The target is a nucleoside diphosphate kinase from Bacillota, an enzyme that transfers phosphate between nucleotides.

Target sequence: MERTLVLIKPDGVRRKLIGKIISFYEKKNLNIIALKMLRVNRELAEEHYSQHKGRQYFNELIEYITEGKLCAMVIEGRDAITIVRNINGNKDPKIAPMGSIRGIYASDTTKNLVHASDNMENAEKEIKIWFPEFEIC

Starting nanobody (VHH) sequence: EVQLVESGGGLVQPGGSLRLSCAASGGTYRIAFMGWFRQAPGKEREFVAAIGMILGLTAYADSVKGRFTISADNSKNTAYLQMNSLKPEDTAVYYCAKFNEYGPDDWGQGTLVTVSS

The predicted pose of the binder on its target:
């Protein structure tokens, strides 16, 4: 059983897509084992994106995920990391698969609705960043 | 750290068909997406098709929709591009790629496809 961190970013919340996005994951029989809504402060955002520190786009990433409320969750299931990434689709909507979240809903590459951990090592780190252990069911 | 090996290129007449393969090996983590880009002489590399390796969801460039079909075999960690109704403008070097969230990050060496009468 794998675990992955998923964020519905502020544009997904603002556009009232929380339920629609969550249904994609549940439709694949994945378990939501933690779920919360919060406003992300800069310290949390910088910890989450620490691998991107020093990149030209780093401040844009921070400004984006702190611009409003977001929904964070831990999703669990067999092959969950890869399944969730397939469900989310490619960040560029021009090449995102038509049945993916980004293929259906995203309109530009800057604000792309969702985040998912890209591998097991990063999933473990990101889950600890966003969820203390007692918040995970 | 992932190695991508393409095969299946060659010379074909207009209207003909070819099937490209891309086998992936190595790497620490499962590959989420594979796909194809192509580059004609004097032009930039352009997107052709992509597939999610576990769910099979696909994306195609408008210029190849209805003619090309991408598929995957998870047990062999391999993607296939079936190219039908080939046209001279499909002539290019076709590169297999592994995709991360931001786009392609590992490339094969390319295989030449030439469509000429």
């Amino acid at each position: 059983m794998e675990r992955t961190l998923v964020l519905i970013k502020p544009d997904g919340v603002r556009r009232k897509l929380i339920g629609k996005i969550i249904s994609f994951y549940e439709k694949k029989n994945l378990n939501i084992i933690a779920l919360k809504m919060l406003r992300v402060n800069r310290e949390l955002a910088e910890e989450h994106y620490s691998q991107h520190k020093g990149r030209q786009y780093f401040n844009e990433l921070i400004e984006y995920i702190t611009e409003g409320k977001l929904c964070a969750m831990v999703i669990e299931g067999r092959d969950a990391i890869t399944i969730v990434r397939n469900i989310n689709g490619n960040k560029d909507p021009k090449i995102a698969p038509m049945g993916s979240i980004r293929g259906i809903y995203a309109s530009d590459t800057t604000k792309n609705l969702v985040h998912a951990s890209d591998n097991m090592e990063n999933a473990e780190k990101e889950i600890k960043i966003w969820f203390p252990e007692f918040e995970i069911c | 750290e992932v190695q991508l090996v393409e095969s299946g290129g060659g010379l074909v007449q207009p209207g003909g068909s070819l099937r490209l393969s891309c086998a992936a090996s190595g790497g620490t983590y499962r590959i989420a997406f594979m796909g194809w880009f192509r580059q004609a002489p004097g032009k930039e590399r352009e997107f052709v098709a992509a597939i999610g390796m576990i769910l099979g969801l696909t994306a195609y460039a408008d210029s190849v929709k209805g003619r090309f079909t991408i598929s995957a075999d998870n047990s062999k960690n391999t993607a296939y591009l079936q190219m039908n109704s080939l046209k001279p403008e499909d002539t290019a070097v076709y590169y297999c790629a592994k995709f991360n969230e931001y786009g392609p990050d590992d490339w094969g060496q390319g295989t030449l496809v030439t469509v000429s009468s």

The site centres on the target helix carrying Thr82, Ile83, Arg85 and Asn86 and the following loop, from Gly89 to Ser100, with a neighbouring patch around His52. Numbering is sequential along each chain, with no antibody scheme.

Every structure and effect on binding here is computed, not measured. Each step alters the template, meaning the best design so far.

Step 1. What does F33Y, which adds a hydroxyl to a ring in the binder's CDR1, do?

Prediction: Computed binding is about unchanged, and the template stays. Tyr33 hydrogen-bonds to the backbone of target Asn86 but gives up the phenylalanine's contact with Arg85. Elsewhere, contacts with target Met98 and Lys91 disappear, so gains and losses may cancel.

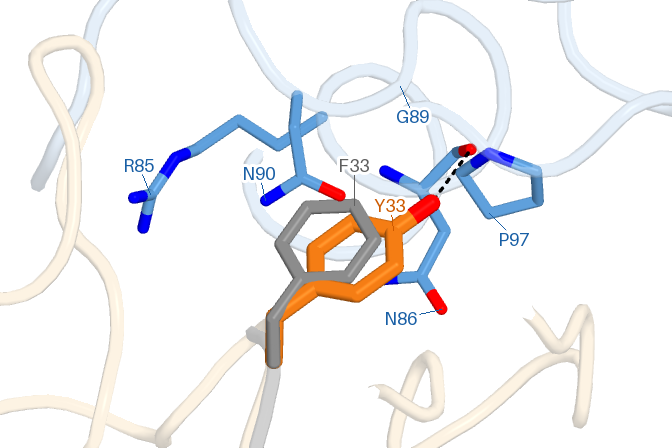
F33Y near target Arg85, Asn86 and Pro97, with the old side chain gray, the new one orange and target residues blue. Throughout, dashed lines are the polar contacts of just the one model drawn; the text counts only contacts that most of the models share.

Step 2. How does the longer side chain of A59M fare in CDR2?

Prediction: The variant is predicted to bind worse. Ala59 rests against target Ile95, where methionine may need more room than there is. The model cannot place this variant reliably, so crowding is only an inference.

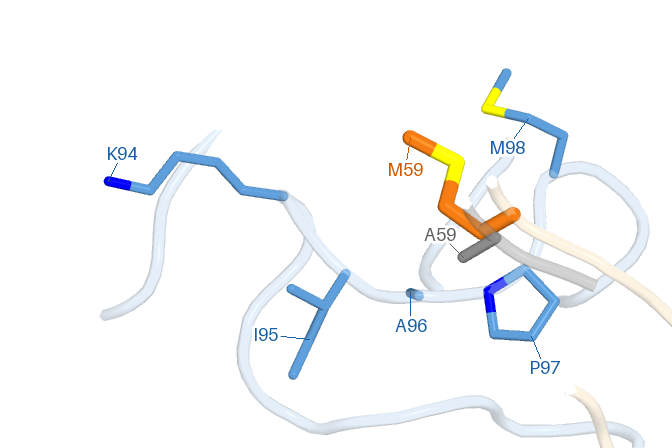
A59M beside target Ile95, Pro97 and Met98.

Step 3. What follows when F99R puts a positive charge in CDR3?

Prediction: Computed binding goes up sharply, and this becomes the template. Phe99 lay against target Ile95, whereas Arg99 only grazes Arg85, Asn90 and Ile95. New hydrogen bonds join the binder's Asn100 backbone to target Lys91 and its Tyr102 to target Tyr49, although some other contacts go. The benefit may come from a resettled CDR3, since arginine's own contacts explain little.

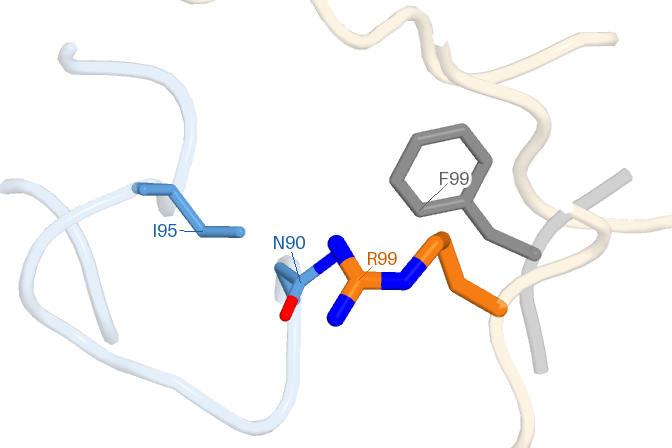
F99R next to target Asn90 and Ile95.

Step 4. What is the effect of M53T/L55Y in CDR2?

Prediction: The pair is predicted to be very harmful. Both original residues hydrogen-bond through their backbones to target Asn86, and Leu55 also nestles among Lys28, Ile83 and Ile87. The variant has no dependable placement. A branched threonine or bulky tyrosine could distort this loop, but their effects are not separated here.

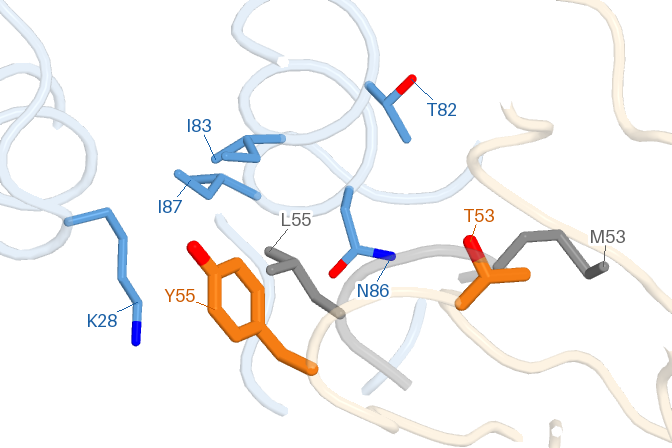
M53T/L55Y with target Lys28, Ile83, Asn86 and Ile87.

Step 5. What about a single substitution in that loop, L55W?

Prediction: By the model, this design is far less likely to bind. Leucine's fit against target Lys28 and the Asn86 helix gives way to no clear arrangement. Tryptophan is also hydrophobic, so size or shape is the likelier problem.

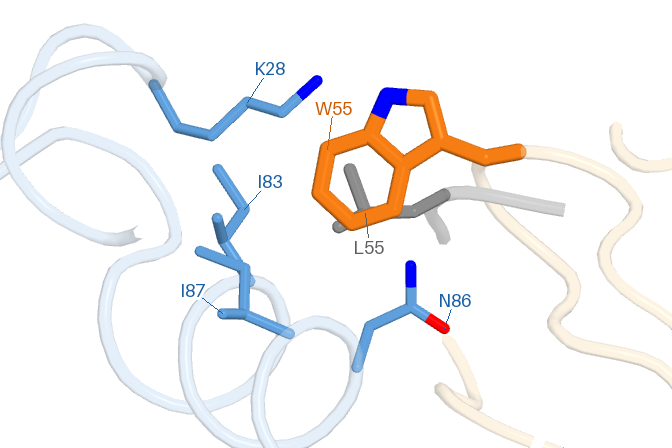
L55W among target Lys28, Ile83, Asn86 and Ile87.

Step 6. How does CDR1 respond to Y29F/R30S?

Prediction: Computed binding drops steeply, and the docking becomes uncertain. Phenylalanine lacks the hydroxyl of Tyr29, a residue that hydrogen-bonds to target Glu121, and serine cannot replace Arg30's salt bridge with target Asp79. Either loss could matter.

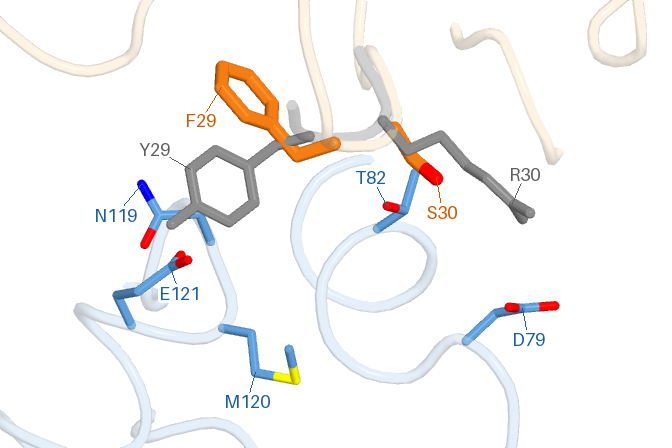
Y29F/R30S near target Asp79, Asn119 and Glu121.

Step 7. What comes of I54V/N100L, spanning CDR2 and CDR3?

Prediction: The design is predicted to bind much worse, with no settled position on the target. Valine trims a side chain that touches target Asp79, Thr82, Ile83 and Asn86. Leucine could in principle keep Asn100's backbone bond to target Lys91, but might shift the loop. Neither can be blamed alone.

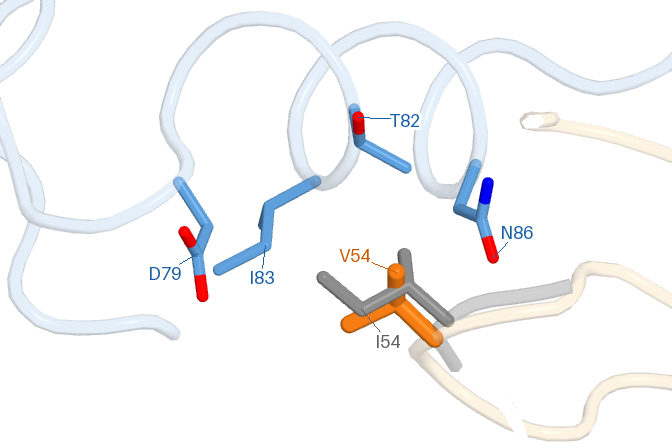
I54V beside target Asp79, Thr82, Ile83 and Asn86.

Step 8. What happens when Y102F removes a hydroxyl from CDR3?

Prediction: Computed binding goes down a long way. Tyr102 hydrogen-bonds to target Tyr49 and His115 while leaning on His52 and Leu61. An aromatic ring may need those bonds to sit well here, though the variant's structure is too uncertain to confirm this.

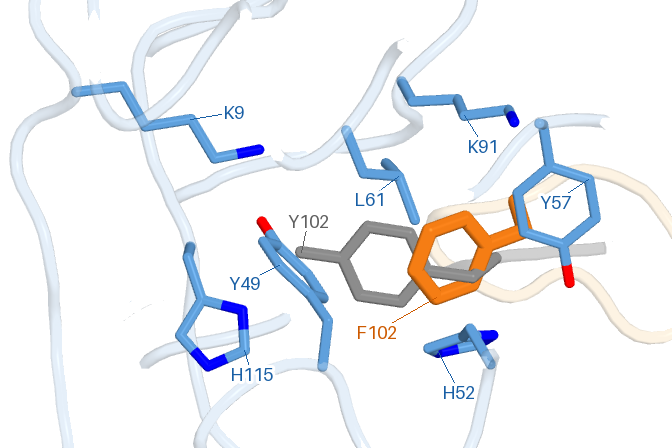
Y102F with target Tyr49, His52, Leu61 and His115.

Step 9. What does Y29D/Y102I, replacing tyrosines in CDR1 and CDR3, do?

Prediction: The pair is predicted to be helpful, and both substitutions enter the template. Ile102 loses tyrosine's hydrogen bonds but fits against target Tyr49, His52, Leu61 and now Tyr57. Asp29 keeps no stable hold on target Asn119 or Glu121, while binder Arg30 gains a salt bridge to target Glu2. A branched aliphatic chain may suit the Tyr49 patch better than phenylalanine does, but the credit belongs to the pair.

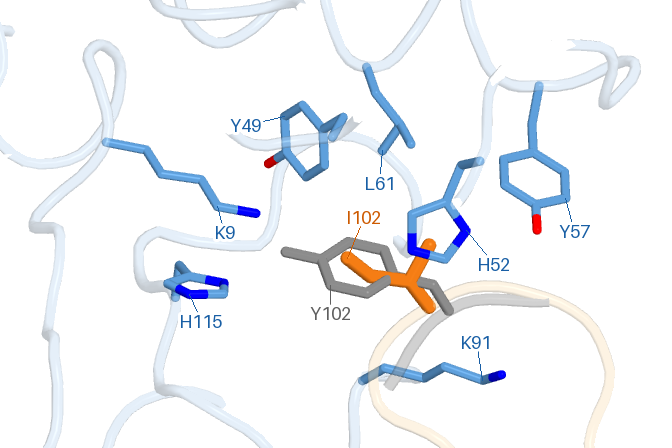
Y102I among target Tyr49, His52, Tyr57 and Leu61.

Step 10. How does F33Y in CDR1 fare on the present template?

Prediction: The variant is predicted to bind better and becomes the template. Tyr33 again bonds to the backbone of target Asn86, trading contacts with Arg85 and Asn90 for Pro97, which binder Ala59 now touches too. Unlike in step 1, no contacts are lost elsewhere, which may explain why the same substitution now pays off.

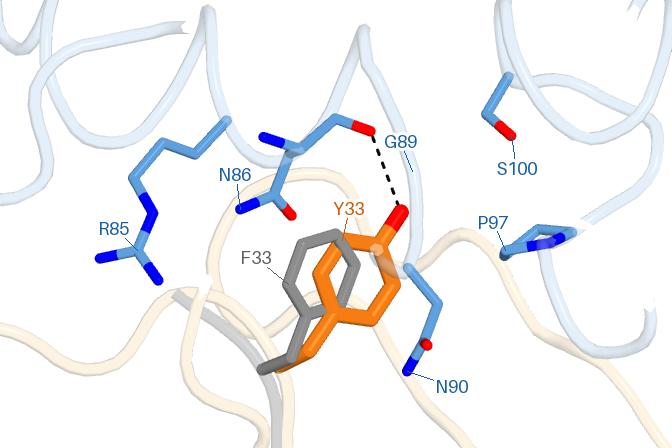
F33Y near target Asn86, Gly89 and Pro97.

Step 11. What results from D29E/R99A, lengthening a CDR1 side chain and shortening one in CDR3?

Prediction: Binding is far less likely, by the model, which finds no convincing arrangement. In the current template, Asp29 hydrogen-bonds to target Asn119 and Arg99 lies against target Asn90. Glutamate may overreach, or alanine may leave CDR3 unsupported.

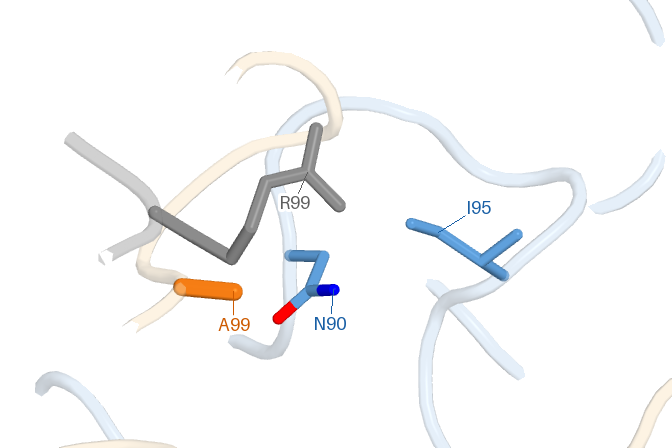
R99A beside target Asn90 and Ile95.

Step 12. What does N100A do in CDR3?

Prediction: It is predicted to be harmless but no improvement, so the template keeps Asn100. The backbone bond to target Lys91 gives way to glancing contacts with Arg85 and Lys91. A new salt bridge from binder Glu101 to target Arg85 may compensate.

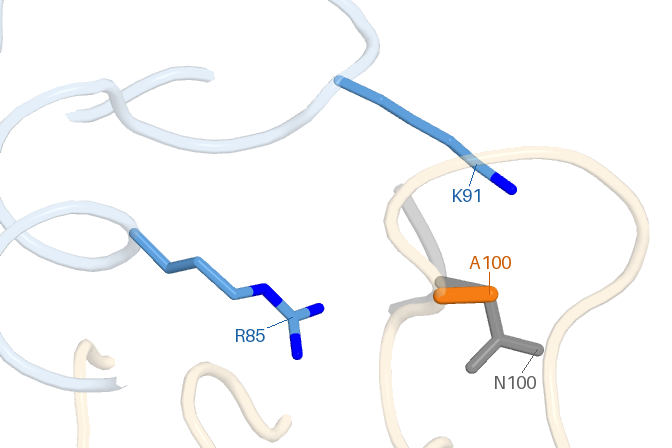
N100A with target Arg85 and Lys91.

Step 13. How does L55Q, placing a polar amide in CDR2, turn out?

Prediction: Computed binding falls heavily. Leu55 contacts target Lys28 and Asn86, whereas the glutamine variant cannot be positioned with confidence. Together with L55W, this suggests a need for both moderate size and nonpolar character.

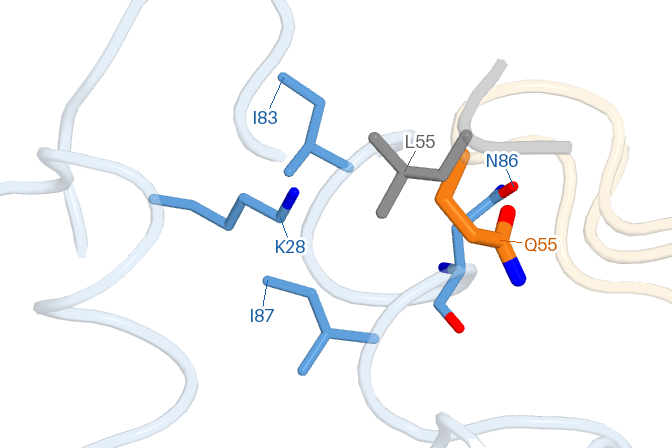
L55Q laid onto the template's pose, near target Lys28, Ile83 and Asn86.

Step 14. What follows from A32R/G103K, adding positive charges to CDR1 and CDR3?

Prediction: The variant is predicted to bind far worse, and its placement is unresolved. Ala32 sits against target Arg85 with its backbone bonded to Asn86, and Gly103's backbone bonds to target Lys91. Long cationic side chains could crowd these close approaches or be repelled by Arg85 and Lys91.

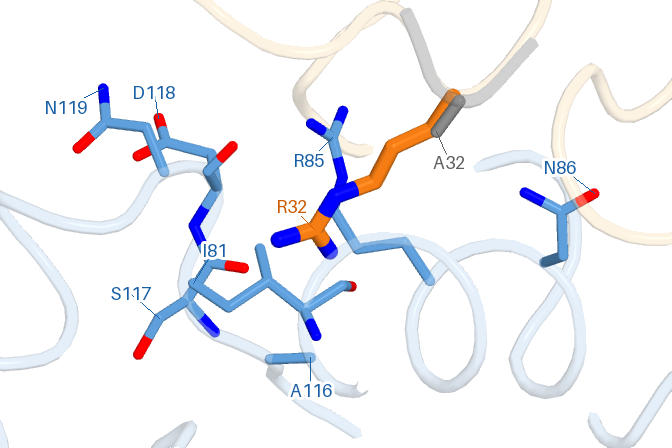
A32R laid onto the template's pose, near target Arg85, Asn86 and Asn119.

Step 15. What is the effect of Y33M/L57T across CDR1 and CDR2?

Prediction: Together they are predicted to be very harmful, leaving no trustworthy complex. Methionine cannot reproduce Tyr33's hydrogen bond to target Asn86, and threonine offers less nonpolar surface than Leu57 to target Pro97, Gly99 and Ser100. Either change might loosen the grip on the target's loop.

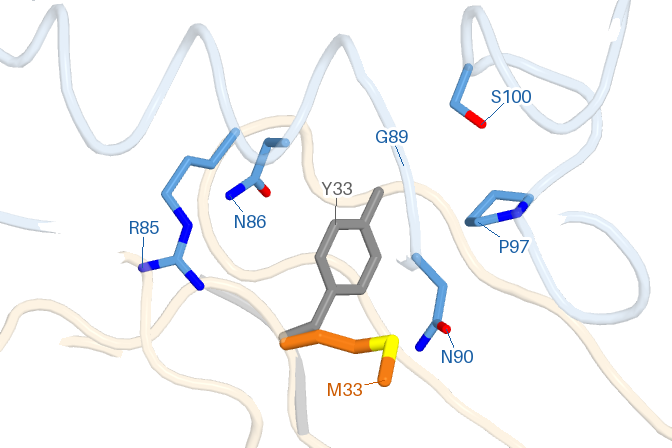
Y33M laid onto the template's pose, near target Asn86, Gly89 and Pro97.

Step 16. What happens when G52H adds a side chain in CDR2?

Prediction: The model makes binding much less likely and yields no reliable placement. Gly52 only brushes target Asn86, but adjoins the binder residues whose backbones bond to it. Histidine may not fit, or may reshape that stretch.

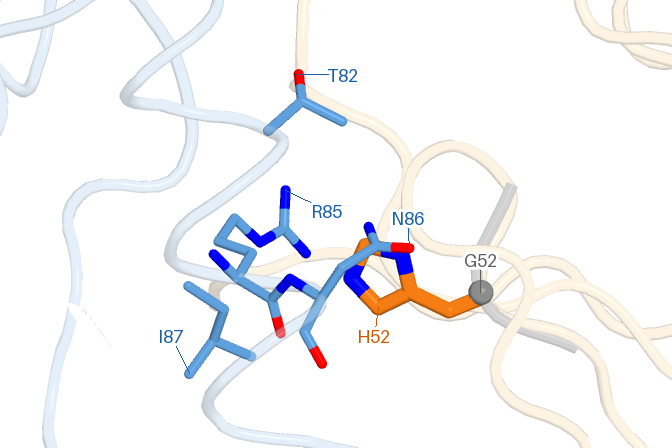
G52H laid onto the template's pose, near target Thr82, Arg85 and Asn86.

The best design overall is the template from step 10, carrying Y29D/F33Y/F99R/Y102I. It is predicted to bind far better than the start, with a confidently modelled interface.

Final sequence: EVQLVESGGGLVQPGGSLRLSCAASGGTDRIAYMGWFRQAPGKEREFVAAIGMILGLTAYADSVKGRFTISADNSKNTAYLQMNSLKPEDTAVYYCAKRNEIGPDDWGQGTLVTVSS

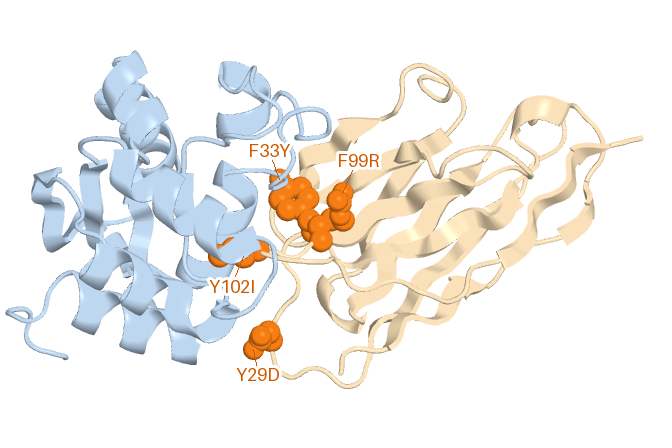
The final complex, with the target pale blue, the binder pale orange and side chains that differ from the start as orange spheres.

The predictions favor a binder built around target Asn86, which hydrogen-bonds to the backbones of binder residues 32, 53, 54 and 55 and to Tyr33. Nonpolar binder side chains surround this core: Ile54 and Leu55 on the helix, and Phe47, Leu57 and a small Ala59 on the target's Ile95 to Ser100 stretch.

In CDR3, they favor arginine at 99 and, as tested alongside Asp29, isoleucine at 102 against the target's Tyr49 patch, while position 100 tolerates alanine. Binder Asp29 bonds to target Asn119, and binder Arg30, Glu101 and Asp105 pair with target Asp79, Arg102 and Lys91, respectively.

They disfavor histidine at binder position 52, tryptophan or glutamine at 55, methionine at 59 and phenylalanine at 102. Shrinking Arg30, Ile54, Leu57 or Arg99, or putting long positive side chains at 32 and 103, also looks risky, though that evidence comes only from paired substitutions.